Minibinder variants against a DUF3261 domain-containing protein

The target is a DUF3261 domain-containing protein from Gammaproteobacteria.

Target sequence: MRYLLPAMLCLLSGCSLFSPAPDLPPALALLPPSEGPAPVLLKQTVAMEAQGERFQFLVVSRFDAKQARLVALMPTGQQLTALEYDGTYLQQSVAVPLELPGRAILATIQFALWPQASVRKHYPAVQGWTLRLEANRRQLWHHGARFLDIVQEVDTTRVRNYPGEYQVIIKTLEQKDLEQ

Starting binder: SNLPPFAQVMFAKAAMTILIIRDRIENRGISPDEPETRALIEEAERMYRALKRHAGDDAIDALRRDVQ

In silico complex, binder last:
Amino acid sequence: MRYLLPAMLCLLSGCSLFSPAPDLPPALALLPPSEGPAPVLLKQTVAMEAQGERFQFLVVSRFDAKQARLVALMPTGQQLTALEYDGTYLQQSVAVPLELPGRAILATIQFALWPQASVRKHYPAVQGWTLRLEANRRQLWHHGARFLDIVQEVDTTRVRNYPGEYQVIIKTLEQKDLEQ
Amino acid sequence: SNLPPFAQVMFAKAAMTILIIRDRIENRGISPDEPETRALIEEAERMYRALKRHAGDDAIDALRRDVQ
Repeated sequence: MRYLLPAMLCLLSGCSLFSPAPDLPPALALLPPSEGPAPVLLKQTVAMEAQGERFQFLVVSRFDAKQARLVALMPTGQQLTALEYDGTYLQQSVAVPLELPGRAILATIQFALWPQASVRKHYPAVQGWTLRLEANRRQLWHHGARFLDIVQEVDTTRVRNYPGEYQVIIKTLEQKDLEQ
Repeated sequence: SNLPPFAQVMFAKAAMTILIIRDRIENRGISPDEPETRALIEEAERMYRALKRHAGDDAIDALRRDVQ
């Protein structure tokens, strides 16, 4: 049979540091849930792409004035991670004993989805940020270097992260407005 | 976190895929040749090769390190 299966089954027992990482990009801002969109439940597919690799998740998100909540699911339905942000504390659970960049994940989604007024408020020029916010495109620079380029189409949001050298394609399968 | 964000996500996804395969085979008695299980195994193999290409042998060794 395949030798990779037995070896892969052993990998979950060890999670330690490997080669030192390069310089970190600046942290993206977390935006308050109270400044977010009207209350909404989103069901989306999310594909990450970099350097010839592509992998995909199902993402279910709930945004309202009190919390931003996001659950990433494997295509087979198991929860990989959950993020909850109340405006002060970001909580993250991960189904495997590995690190995930929860702040960067949430901040990127918020940059794409939060009202432009909230984005402008939390990316001030005095901290090196430059913004260009259009009806269907949002761009972010830090000290003149490109950081994010986000293009919104009808059911698809395309995100390019320049420091991370990856793209994300978000397709909305369902949107349910959560009126009071 | 020493890995770039893309690698961290790929690593976590690979680990979760392996857990799912292990559960199907070891706990649920599903054959490795069952089509859905075979597809998961193929996915895990693709992710393993991708991790080796982009994060090198040190990342693979960290994945393989026997802790418990």

All structures and effects on binding here are computed from predictions of the interface, not measured.

1. The starting binder is the first template, meaning the best design so far. M16Y replaces a helix 1 methionine that touches target M74, Q78, L80, A95 and V96. Predicted affinity for the M16Y variant goes down sharply. No reliable bound arrangement emerges, so new contacts cannot be assigned. A rigid ring with a hydroxyl is probably too bulky for this largely hydrophobic site.

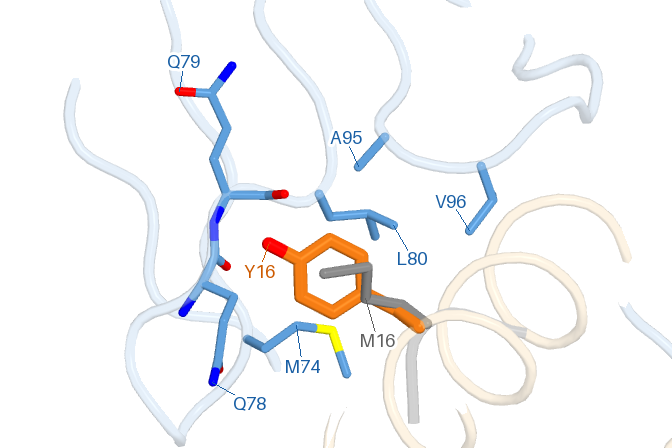
M16Y laid onto the earlier pose, with the old side chain in gray, the new one in orange and target M74, Q78, Q79, L80, A95 and V96 in blue. Here and below, any dashes link polar atoms that lie close in one sampled model; a bond that most other predictions lack is treated as absent in the text.

2. A12E replaces a helix 1 alanine resting against target L100. Status of A12E: predicted affinity greatly diminished versus the template. Again the binder cannot be placed with confidence. Glutamate likely forces both extra volume and a charge against a nonpolar surface where a methyl group fits.

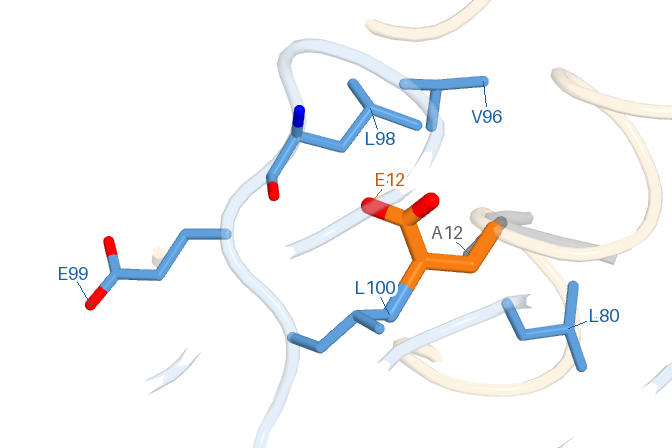
A12E with target L80, V96, L98, E99 and L100.

3. T17W replaces a helix 1 threonine that only grazes target M74. The T17W mutant looks like a step backward in predicted binding. Tryptophan lies against target M74, P75 and T76, but the binder shifts. Target Y166 trades binder F6 for P5, and binder L40 leaves target T76. Accommodating the large ring seems to cost more than its contacts return.

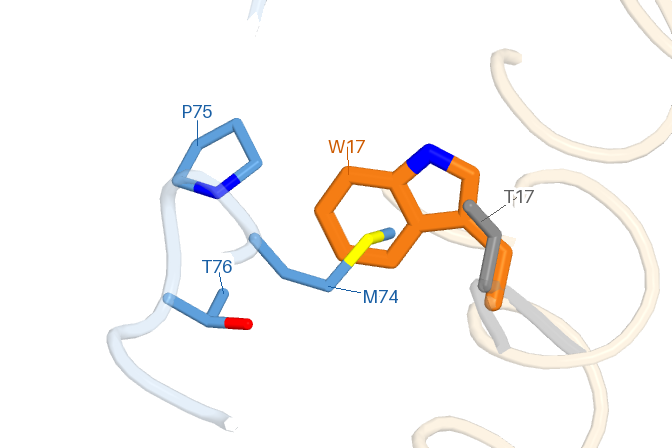
T17W with target M74, P75 and T76.

4. D66F replaces a helix 3 aspartate that has no consistent contact with the target. Predicted affinity for the D66F variant stays about the same. Phenylalanine reaches target loop residues V96, P97 and L98, and the binder moves. Binder M47 gains target F55, while binder F6 loses target E49 and binder V9 loses target F55 and L100. Gains and losses plausibly cancel, and the replacement is not kept.

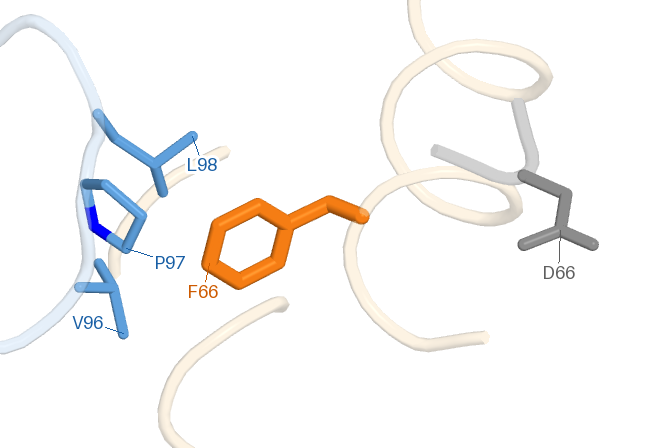
D66F with target V96, P97 and L98, the old binder laid onto the new pose.

5. I20F replaces a helix 1 isoleucine in contact with target M74 and Q78. Status of I20F: modelled affinity diminished versus the template. The ring keeps target Q78 but exchanges M74 for T76. As the binder shifts, its F6 loses target Y166 and its V9 loses target F55 and L100. Isoleucine's shape appears to suit this spot better than a larger, flat ring.

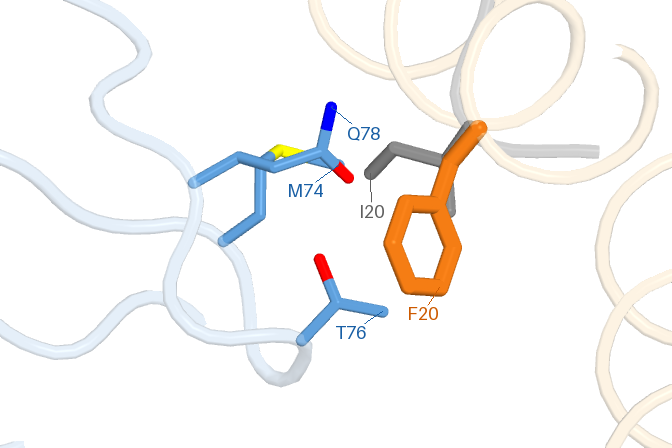
I20F with target M74, T76 and Q78.

6. D33Y replaces an aspartate in a binder loop that makes no lasting contact with the target. In the prediction, the D33Y mutant looks like a wash. Tyrosine finds no partner either, which probably explains why so different a side chain matters so little. The starting binder remains the template.

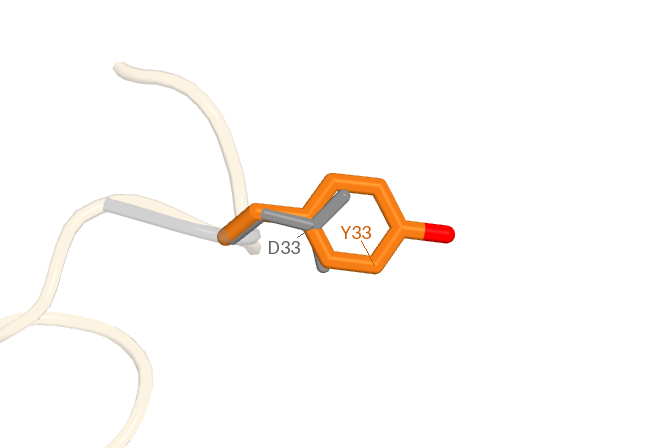
D33Y, the old binder laid onto the new pose, with no target residue near enough to draw.

7. M16L replaces the helix 1 methionine lying among target M74, Q78, L80, A95 and V96. Predicted affinity for the M16L variant goes up. Leucine retains target M74, L80 and A95, while binder V9 loses target L100, so added contacts do not explain the gain. Leucine is more compact than tyrosine and less flexible than methionine, and may settle more readily into this hydrophobic site. This design becomes the template.

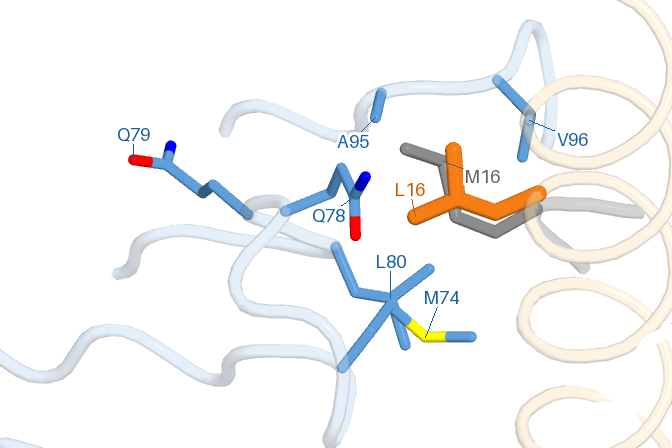
M16L with target M74, Q78, Q79, L80, A95 and V96.

8. T17V replaces the helix 1 threonine that brushes target M74. Status of T17V: expected affinity diminished versus the template. Valine touches that methionine just as lightly, but binder F6, I20 and L40 lose target Y166, M74 and T76, respectively. Valine is close to threonine in shape but lacks its hydroxyl. Together with T17W, this suggests a preference for a small polar residue, although no contact reveals a role for the hydroxyl.

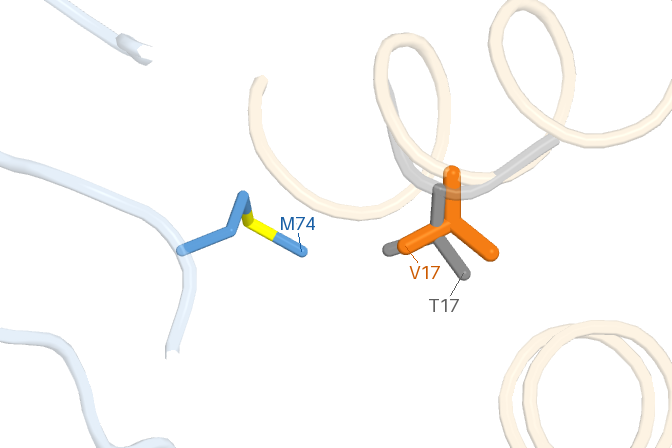
T17V with target M74.

9. I20S replaces the helix 1 isoleucine that sits against target M74 and Q78. The I20S mutant looks like a large step backward in modelled binding. Serine hydrogen-bonds to target Q78 but gives up M74. Binder K13 loses its hydrogen bond to the target Q56 backbone, and binder V9 and L40 leave target F55 and T76, respectively. The new polar bond apparently cannot substitute for well-fitted aliphatic packing.

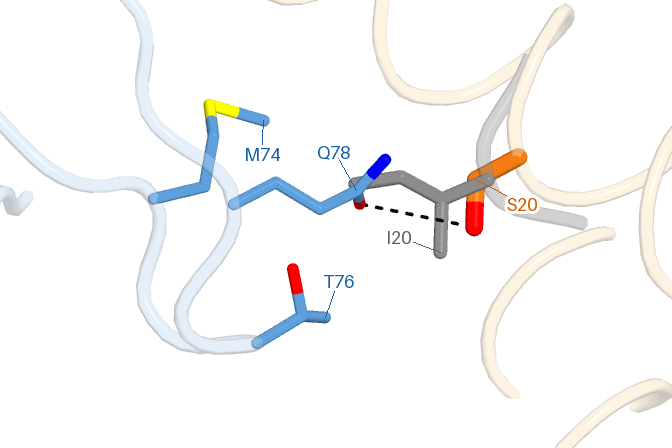
I20S with target M74, T76 and Q78.

10. E36N replaces a helix 2 glutamate just within reach of target T76. Predicted affinity for the E36N variant is essentially unchanged. The shorter, neutral asparagine has no persistent target contact, suggesting that neither the charge nor the glancing touch contributes much. The template keeps E36.

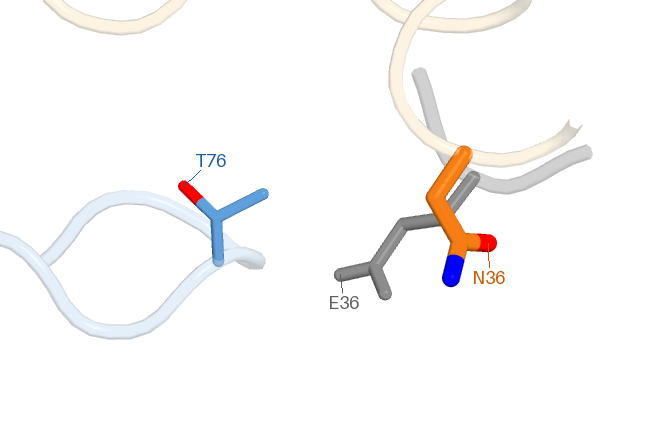
E36N with target T76.

11. F11L replaces a helix 1 phenylalanine that leans on target L98. Status of F11L: predicted affinity improved over the template. Leucine holds the same partner, and binder V9 regains target L100. The smaller hydrophobic side chain may let helix 1 sit more snugly against this target loop. The template now carries F11L and M16L.

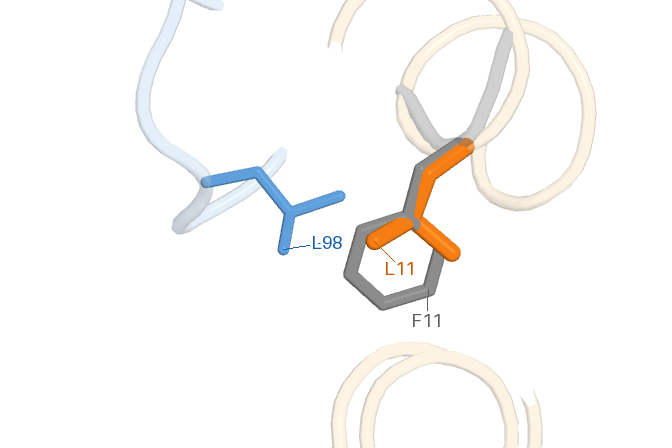
F11L with target L98.

12. A50K replaces an alanine in binder helix 2 that touches target E53. The A50K mutant looks like a major setback for predicted binding. Lysine still touches that glutamate but forms no salt bridge, and the binder is displaced. Binder V9 loses target L100, binder I20 loses target M74, and binder K13 no longer bonds to the target Q56 backbone. Limited room probably outweighs the attraction of opposite charges.

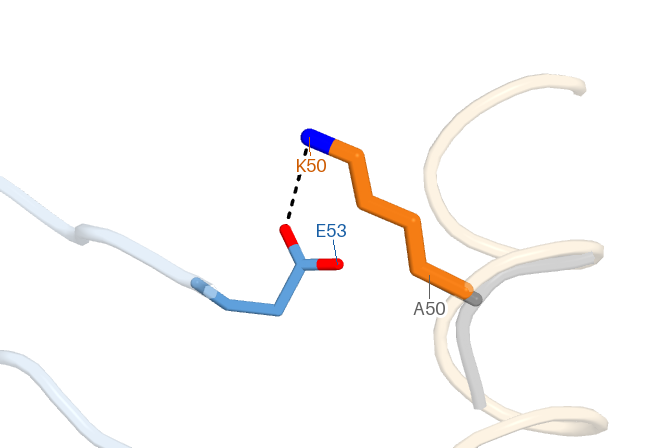
A50K with target E53, the old binder laid onto the new pose.

13. M10V replaces a helix 1 methionine lying against F55 on a target strand. Predicted affinity for the M10V variant stays roughly level. Valine keeps that contact, and binder R46 and M47 also reach the ring, while binder V9 leaves it and binder I20 loses target M74. Packing seems to be redistributed without net benefit, and the template keeps M10.

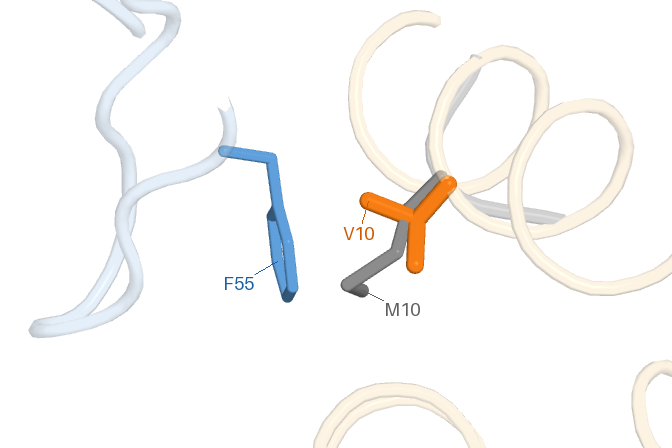
M10V with target F55.

14. D66A replaces the helix 3 aspartate, which in the current template touches target P97 and L98. Status of D66A: computed affinity improved over the template. Alanine keeps both partners, binder L16 gains target V96, and the backbone hydrogen bond between binder S1 and target E99, present at the start, returns. Removing a charge beside nonpolar residues likely helps. Phenylalanine also removes it, but its bulk may offset the benefit, and that design uses an earlier template. D66A is carried forward.

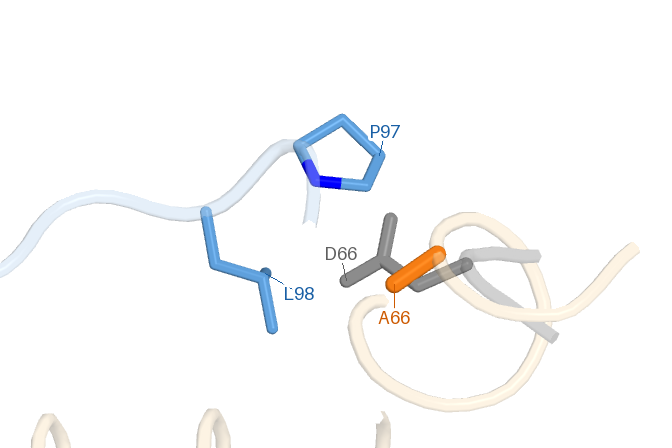
D66A with target P97 and L98.

15. H54R replaces a helix 2 histidine that touches and hydrogen-bonds to target Q51 and E53. For predicted binding, the H54R mutant looks like a wash. Arginine touches both, hydrogen-bonds to the side chain and backbone of target Q51, and forms a salt bridge with target E53. One workable polar arrangement probably just substitutes for another, and the template keeps H54.

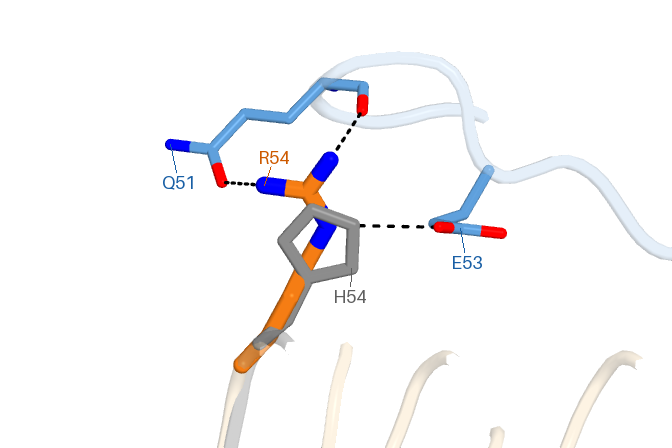
H54R with target Q51 and E53.

The best overall is design 14, which combines F11L, M16L and D66A. Its interface is confidently modelled, and it is predicted to bind far better than the starting binder.

Final binder: SNLPPFAQVMLAKAALTILIIRDRIENRGISPDEPETRALIEEAERMYRALKRHAGDDAIDALRRAVQ

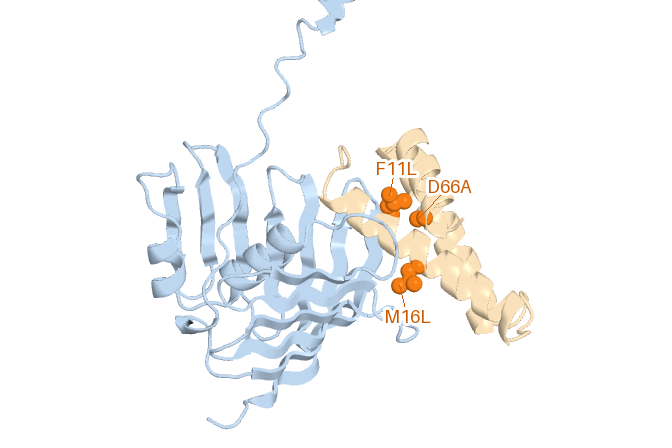
The final complex, with the target in pale blue, the binder in pale orange and the side chains changed by F11L, M16L and D66A as orange spheres.

The predictions favor a binder whose helix 1 presents a closely fitted hydrophobic face. Binder F6, V9 and M10 cover the target strands around F55, and binder K13 bonds to the target Q56 backbone. Of these, only position 10 is varied, and it accepts methionine or valine. Further along the binder, the preferred residues are leucine at 11 against target L98, alanine at 12 against target L100, leucine at 16 among target M74, L80, A95 and V96, threonine at 17, and isoleucine at 20 against target M74 and Q78.

On the other helices, the predictions favor alanine at binder 66 beside target P97 and L98, and alanine at binder 50 beside target E53. Binder R53 and either histidine or arginine at 54 supply polar partners for the target's Q51 and E53 patch. The replacements to avoid are aromatic rings at 16, 17 or 20, long charged side chains at 12 or 50, valine at 17 and serine at 20, while those tried at 33 and 36 make little difference. Across this series, predicted binding benefits most from modestly sized nonpolar side chains that leave the binder's seating undisturbed.